Substitutions in a minibinder against an autophagy-related protein

The target was a eukaryotic autophagy-related protein.

Target sequence: MAKSSFKTEHPLERRQAEAARIREKYPDRIPVIVERAEKTDVPEIDKKKYLVPADLTVGQFVYVVRKRIKLSPEKAIFIFVKNILPPTAAMMSAIYEENKDEDGFLYMTYSGENTFGMMI

Starting binder sequence: EEYEAEEDDEYEDVLLALGRIMFEVMRVFLRLLRRGRRFSPRTRRAVIEELEIFIEIFRRFIARNGDADPDIRRKLRELEEILRELRRAQ

Structure prediction before any mutation:
């Protein structure tokens, strides 16, 4: 039902070629696709594609995503990989190796507090 | 060739984004110190250590990828300068 818009808009062969090119050109960076969860109270992010240093933590990356969404200071966002909330102290490189898609991208979904409460 | 340049422009460089955010936060902290706001020595050390961790991330990245991106080098120099200013403000 709800599928990644990036996956829907681009055939697998193209996504694989892009991820491979990015990994070759930027070997110490992880290509990440960030998309908004359905039915959430937070704004749509204006950029979906991210080059993330391999030794960044999940928490450090979430902070950048939060700033891009321009949320009020009192609102929280939650970022999920395959519908699981990764530990904030986890290294993005570890998350990538365990969760990368067959196309070579790491897919992450963000949601606001109302959606997170419903998922728990 | 041409497609590569366009696709790279679609990516947010998270290292630079993080550097901009960290620099802005540290500038605010430094401004508070210079205006007389008092923080415990423990808090001041924690802030400096956080900045040092971020600077090391930039240094490791440059070491692994060479001196390719002048924007990354410029941001690193900015972070190093504000670290020096924070240390002097003690």
């Amino acid at each position: 039902m709800a599928k990644s818009s990036f996956k829907t808009e681009h055939p697998l062969e193209r996504r694989q070629a892009e991820a491979a090119r990015i990994r070759e050109k930027y070997p110490d960076r992880i290509p990440v696709i960030v998309e908004r969860a359905e039915k959430t109270d937070v704004p749509e992010i204006d950029k979906k594609k991210y080059l993330v240093p391999a030794d960044l933590t999940v928490g450090q990356f979430v902070y950048v995503v939060r700033k891009r969404i321009k949320l009020s200071p009192e609102k929280a966002i939650f970022i999920f990989v395959k519908n699981i909330l990764p530990p904030t102290a986890a290294m993005m490189s570890a998350i990538y190796e365990e969760n990368k898609d067959e196309d070579g991208f790491l897919y992450m979904t963000y949601s606001g507090e109302n959606t997170f409460g419903m998922m728990i | 060739e041409e497609y590569e340049a366009e696709e790279d422009d679609e990516y947010e460089d998270v290292l630079l984004a993080l550097g901009r955010i960290m620099f802005e936060v540290m500038r605010v902290f430094l401004r508070l110190l210079r205006r007389g706001r008092r923080f415990s020595p423990r808090t001041r050390r924690a802030v400096i250590e956080e900045l040092e961790i971020f600077i090391e991330i930039f240094r490791r990245f440059i070491a692994r990828n060479g001196d390719a991106d002048p924007d990354i080098r410029r941001k690193l120099r900015e972070l190093e300068e504000i670290l020096r200013e924070l240390r002097r403000a003690q």

All structures and changes in binding were computed, not measured.

The first trial gave the binder aspartate in place of Glu7, proline in place of Glu12 and glycine in place of Leu15. On the target, Glu7 had paired with Arg21, Glu12 had formed backbone hydrogen bonds with Lys49 and Leu51 and a salt bridge with Arg68, and Leu15 had rested on Pro53. The modelled interface deteriorated sharply, leaving no reliable pose. Proline cannot donate a backbone hydrogen bond, which may have contributed.

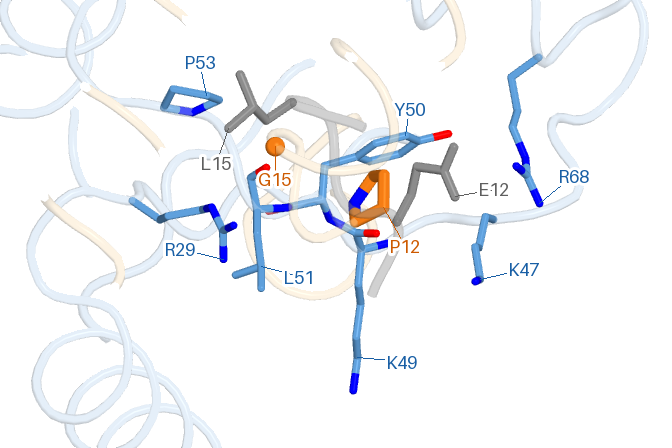
Proline for Glu12 and glycine for Leu15, overlaid on the earlier pose near target Lys49, Leu51, Pro53 and Arg68, with old side chains gray, new ones orange and target residues blue. The close-ups each come from a single predicted structure, whose polar contacts are dashed; the discussion ignores those that don't recur across predictions.

The second trial tested alanine in place of Ile21, asparagine in place of Glu50 and leucine in place of Ile57. Ile21 had contacted target Tyr63, Val64 and Lys67, Ile57 had touched target Leu56, and Glu50 had no steady partner. The variant came out behind in the prediction. Its placement was uncertain, so contacts offered no explanation.

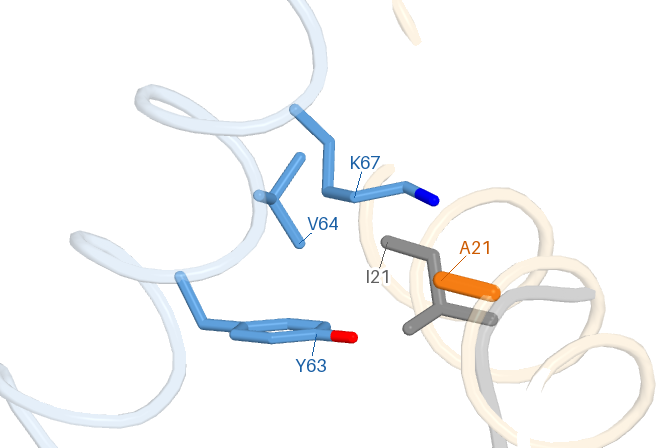
Alanine for Ile21, beside target Tyr63, Val64 and Lys67.

Next came glutamate in place of the noncontacting Tyr3, alanine in place of Val14 and, again, leucine in place of Ile57. Val14 had nestled among target Tyr50, Leu51, Val52, Pro53, Phe61 and Val64. The set was expected to reduce affinity greatly. No dependable pose emerged, perhaps because alanine underfilled this hydrophobic pocket.

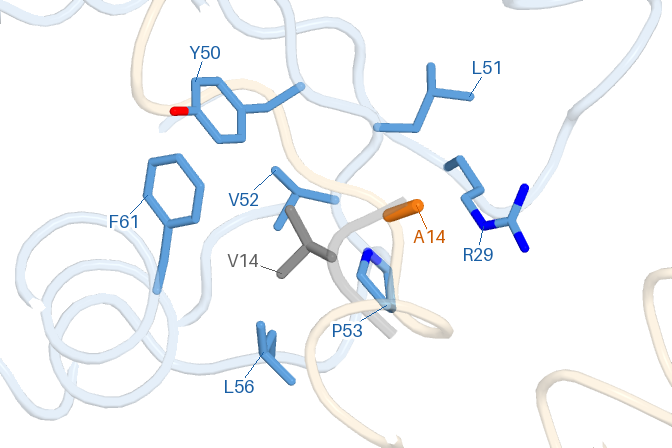
Alanine for Val14, overlaid on the earlier pose near target Tyr50, Val52, Pro53 and Phe61.

The fourth trial combined glycine in place of the pocket residue Val14, leucine in place of Ala17, which had grazed target Val64, and alanine in place of Ile21. It came out far behind in the prediction, without a trustworthy pose. Emptying the pocket was a plausible cause.

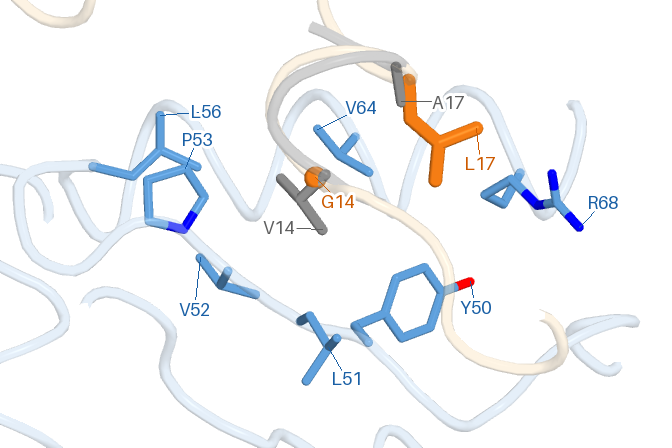
Glycine for Val14 and leucine for Ala17, near target Tyr50, Val52 and Val64.

Leucine in place of Ala17 returned with aspartate in place of Val25 and tyrosine in place of Phe29, all on the first helix. Val25 had only brushed target Tyr63, and Phe29 had no stable contact. The modelled interface improved, and this design replaced the starting one as the running best. Leu17 packed against target Val64, Asp25 hydrogen-bonded to target Tyr63 and paired with target Lys67, and Tyr29 stayed off the interface. The added packing and charge pairing could both have helped.

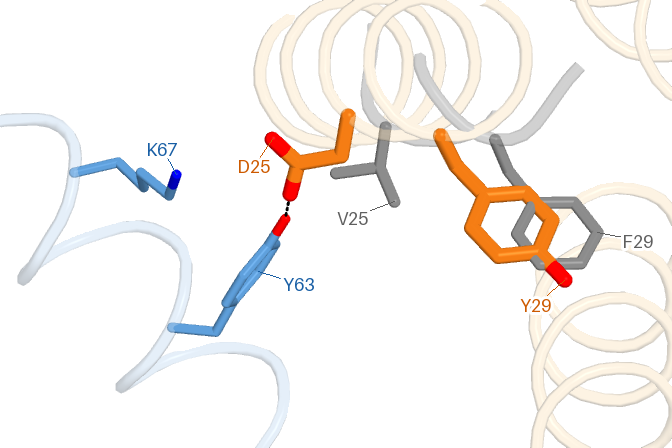
Aspartate for Val25 and tyrosine for Phe29, with target Tyr63 and Lys67.

The sixth trial put phenylalanine in place of both Tyr11 and Leu15, and serine in place of Asp25, the partner of target Lys67. Tyr11 had hydrogen-bonded to target Glu18 while lying against Ile22, Lys49, Tyr50, Leu51 and Phe105. The changes were expected to reduce affinity substantially, and the pose became unreliable. Losing the tyrosine hydroxyl and the aspartate charge may have removed polar anchors.

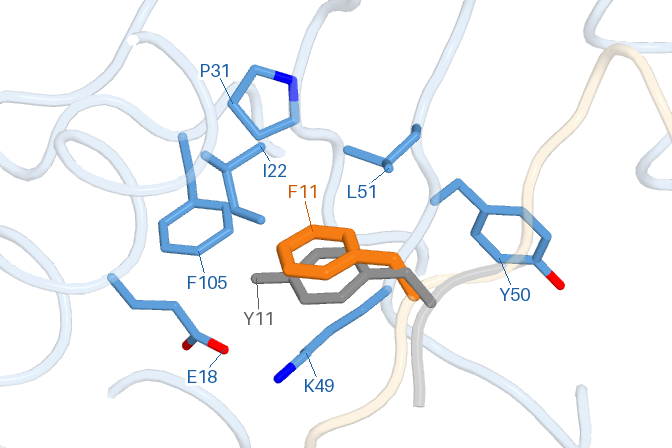
Phenylalanine for Tyr11, among target Glu18, Ile22, Leu51 and Phe105.

Proline in place of Glu12, whose backbone had paired with the target's strand, was then tried with glycine in place of Ile53, which had skimmed target Gln60. The prediction put this variant far behind. Pro12 touched target Lys47 and Tyr50 but lacked the backbone bonds and the Arg68 salt bridge. That loss probably mattered, although Gly53 might also have weakened the second helix.

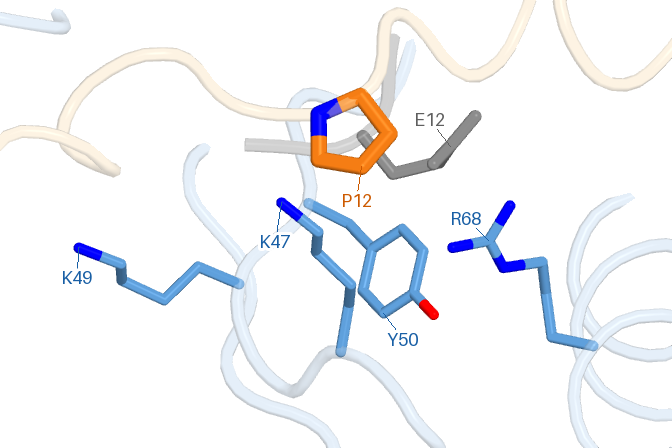
Proline for Glu12, near target Lys47, Lys49, Tyr50 and Arg68.

The eighth trial used glutamine in place of Glu12, glycine in place of Val14 and leucine in place of Ile57, altering the contacts with target Arg68, the hydrophobic pocket and Leu56, respectively. The modelled interface deteriorated severely. No pose was credible, plausibly because both a charge and the pocket packing were removed.

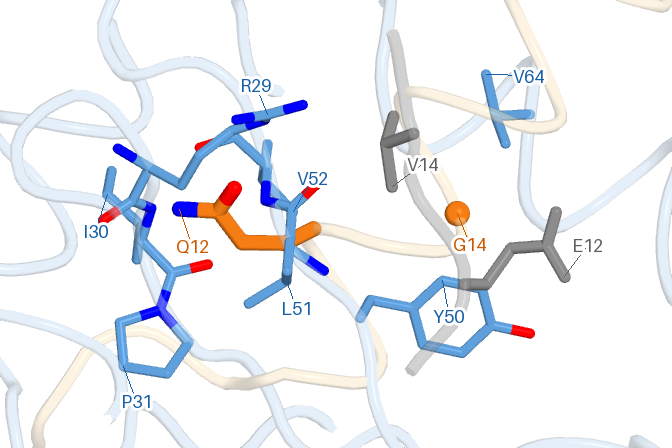
Glycine for Val14 and glutamine for Glu12, overlaid on the earlier pose near target Tyr50, Leu51 and Val52.

The ninth trial introduced proline in place of Asp9, glutamine in place of Glu10 and isoleucine in place of Leu17. These had supplied, in order, a backbone hydrogen bond to target Lys47, a salt bridge to Lys49 and packing on Val64. The variant was expected to reduce affinity. Ile17 retained the packing, but Pro9 made no steady contact and Gln10 merely leaned on target Lys49, suggesting that the cost lay in the loop.

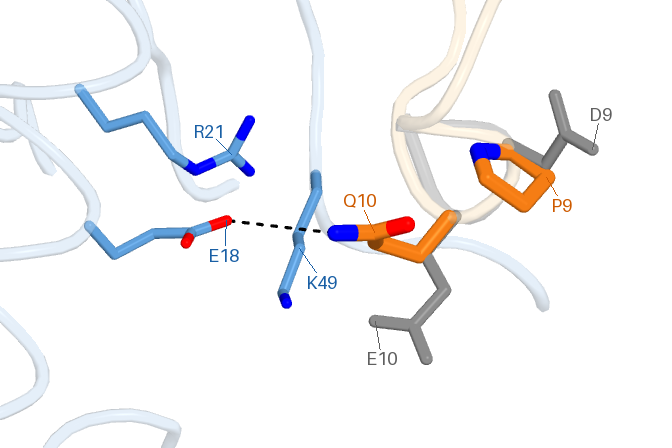
Glutamine for Glu10 and proline for Asp9, with target Glu18, Arg21 and Lys49.

Aspartate in place of Glu12, the partner of target Arg68, accompanied tryptophan in place of Val14 and histidine in place of Leu18. Leu18 had covered target Leu56, Tyr63 and Val64. This design came out far behind in the prediction and could not be placed reliably. Tryptophan was probably too bulky for the pocket, and histidine may have been too polar for its surroundings.

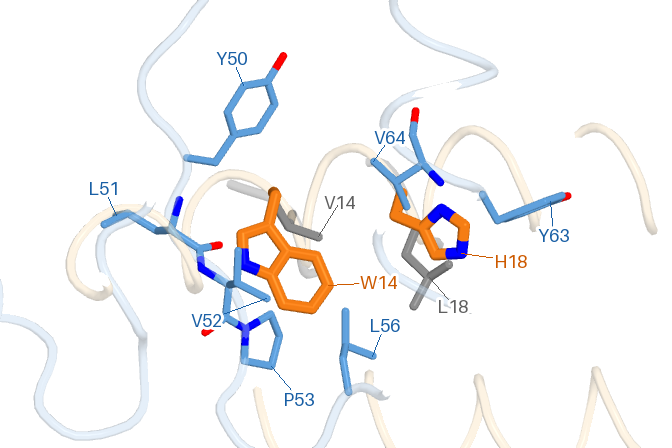
Tryptophan for Val14 and histidine for Leu18, overlaid on the earlier pose near target Val52, Leu56, Tyr63 and Val64.

The eleventh trial joined proline in place of the strand-pairing Glu12 with alanine in place of the pocket-filling Val14. A large deterioration of the modelled interface followed. Pro12 kept a backbone bond to target Leu51 but lost those links that Glu12 had made to Lys49 and Arg68. Ala14 packed only on target Val52 and Phe61, consistent with an underfilled pocket.

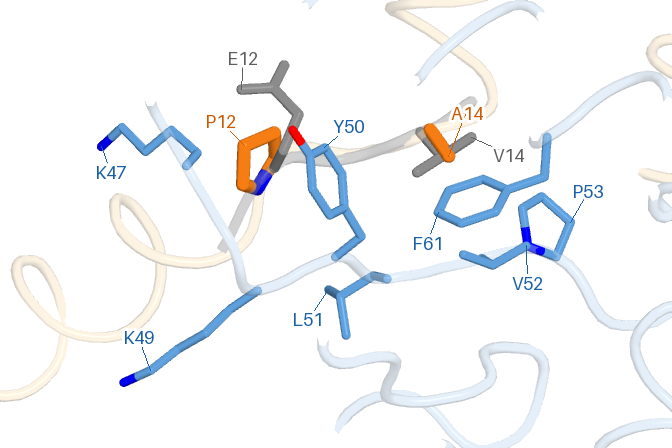
Alanine for Val14 and proline for Glu12, near target Lys49, Leu51, Val52 and Phe61.

The twelfth trial placed leucine in place of Glu10, tyrosine in place of Glu12 and glutamine in place of Asp25. These acids had paired with target Lys49, Arg68 and Lys67, respectively. The combination was expected to reduce affinity markedly. Tyr12 kept the backbone pairing and hydrogen-bonded to target Asp46 and Arg68, and Gln25 still bonded to target Tyr63, but the salt bridges were gone. Neutral contacts apparently could not replace charge on this basic surface.

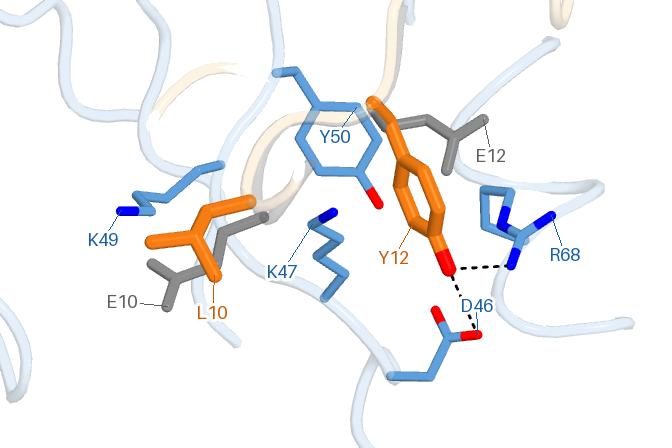
Tyrosine for Glu12 and leucine for Glu10, near target Asp46, Lys49 and Arg68.

Glycine in place of Ile21 was next combined with valine in place of Ile57. The former isoleucine had lain against target Tyr63, Val64 and Lys67, the latter against Leu56. The design came out ahead in the prediction and became the running best. The backbones of binder Gly21 and Met22 now hydrogen-bonded to target Tyr63, and binder Phe54 packed against it, while Val57 made only glancing contacts. Removing the side chain at position 21 may have let Tyr63 settle against the helix, though neither substitution was tested alone.

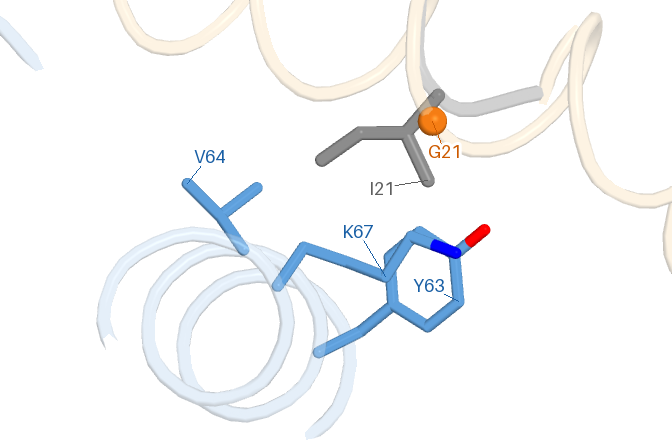
Glycine for Ile21, beside target Tyr63, Val64 and Lys67.

The fourteenth trial tested alanine in place of Gly21, isoleucine in place of the noncontacting Thr43 and valine in place of Phe54. Gly21 and Phe54 had both engaged target Tyr63. The modelled interface deteriorated greatly. Ala21 kept its backbone bond and touched target Tyr63 and Lys67, but binder Met22 lost its bond and Val54 fell out of contact. The methyl group, the missing ring or both may have disturbed the fit around Tyr63.

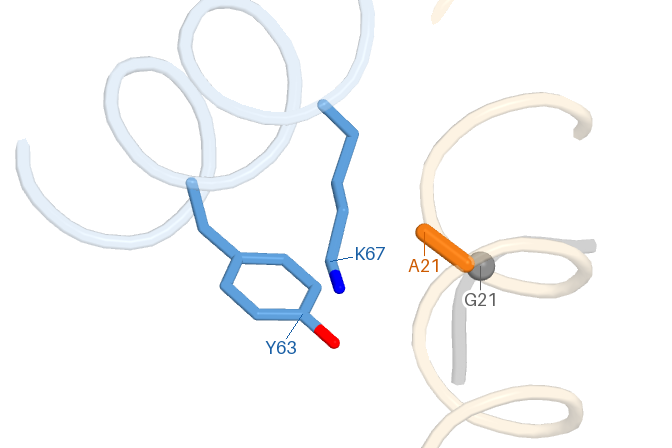
Alanine for Gly21, beside target Tyr63 and Lys67.

Another trial brought glutamate in place of Asp25, phenylalanine in place of the noncontacting Tyr29 and isoleucine in place of Phe54. Asp25 had held target Tyr63 and Lys67, and Phe54 had flanked the same tyrosine. In the prediction the variant came out far behind, with no dependable pose. Since the charge was preserved, the acid's length or the lost ring at position 54 could have been responsible.

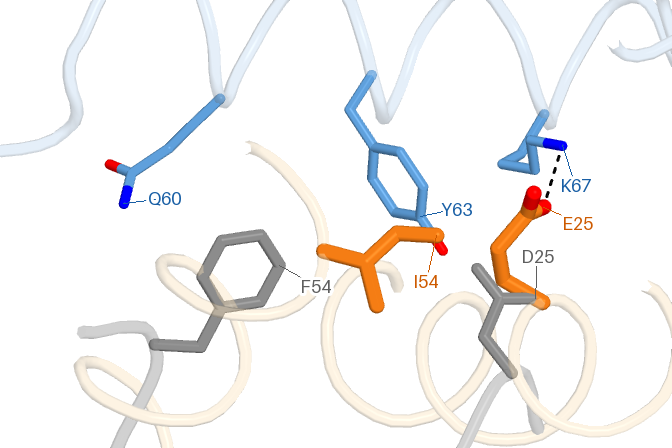
Glutamate for Asp25 and isoleucine for Phe54, near target Gln60, Tyr63 and Lys67.

The sixteenth trial made aspartate in place of Glu7, lysine in place of Ile53 and glutamine in place of the noncontacting Glu78. Glu7 had paired with target Arg21 but sat near the like-charged Glu18, and Ile53 had grazed target Gln60. The set was expected to enhance affinity and was carried forward as the running best. Asp7 and Gln78 had no steady partners, and Lys53 still only grazed target Gln60. Relief of repulsion was possible, but the contacts did not clearly explain the gain.

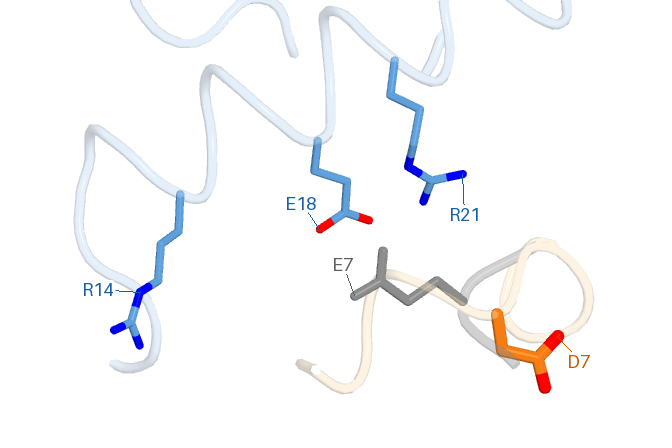
Aspartate for Glu7, near target Arg14, Glu18 and Arg21.

Proline in place of Asp9 was then tested with alanine in place of both Leu33 and Asp71. None had a steady target contact in the running best. The modelled interface deteriorated sharply, and no reliable pose remained. Contacts could not account for this; an altered loop shape or a less stable fold might have.

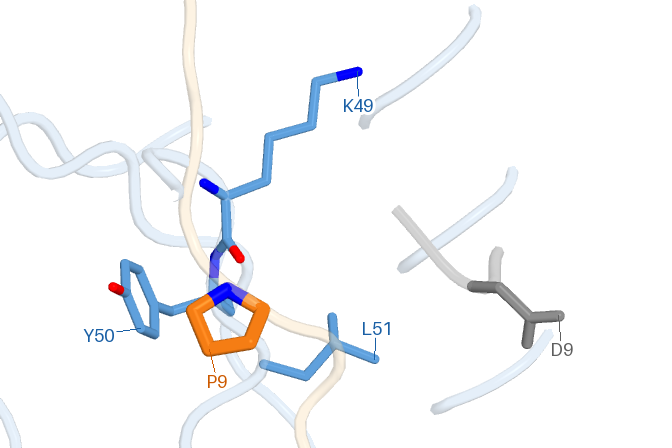
Proline for Asp9, overlaid on the earlier pose near target Lys49, Tyr50 and Leu51.

The best design overall came from the sixteenth trial and carried Asp7, Leu17, Gly21, Asp25, Tyr29, Lys53, Val57 and Gln78. Its interface was modelled with confidence, and it came out far ahead of the starting design in the prediction.

Final binder sequence: EEYEAEDDDEYEDVLLLLGRGMFEDMRVYLRLLRRGRRFSPRTRRAVIEELEKFIEVFRRFIARNGDADPDIRRKLRQLEEILRELRRAQ

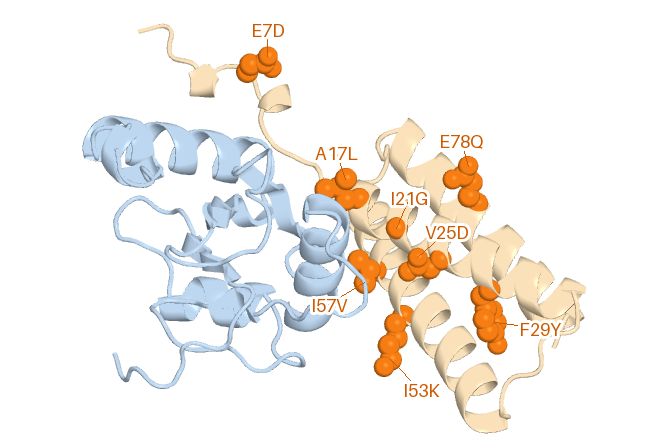
The final complex, with the target pale blue, the binder pale orange and side chains that differ from the start as orange spheres.

Because substitutions were always combined, preferences at single positions remained inferences. The predictions favored a binder loop paired along target Lys49 and Leu51, anchored by the aromatic Tyr11 and a pocket-sized Val14. They favored acidic Asp8, Glu10, Glu12, Asp13 and Asp25 facing target Arg21 and Lys25, Lys49, Arg68, Arg29 and Lys67, respectively, with binder Arg60 opposite target Asp55. Leucines at binder positions 15, 17 and 18 covered the hydrophobic surface around target Pro53 and Val64, while glycine at 21 and phenylalanine at 54 accommodated target Tyr63. The predictions disfavored designs with proline at 9 or 12, a smaller or much larger residue at 14, neutral replacements for the acids at 10, 12 and 25, alanine at 21, or no aromatic ring at 54.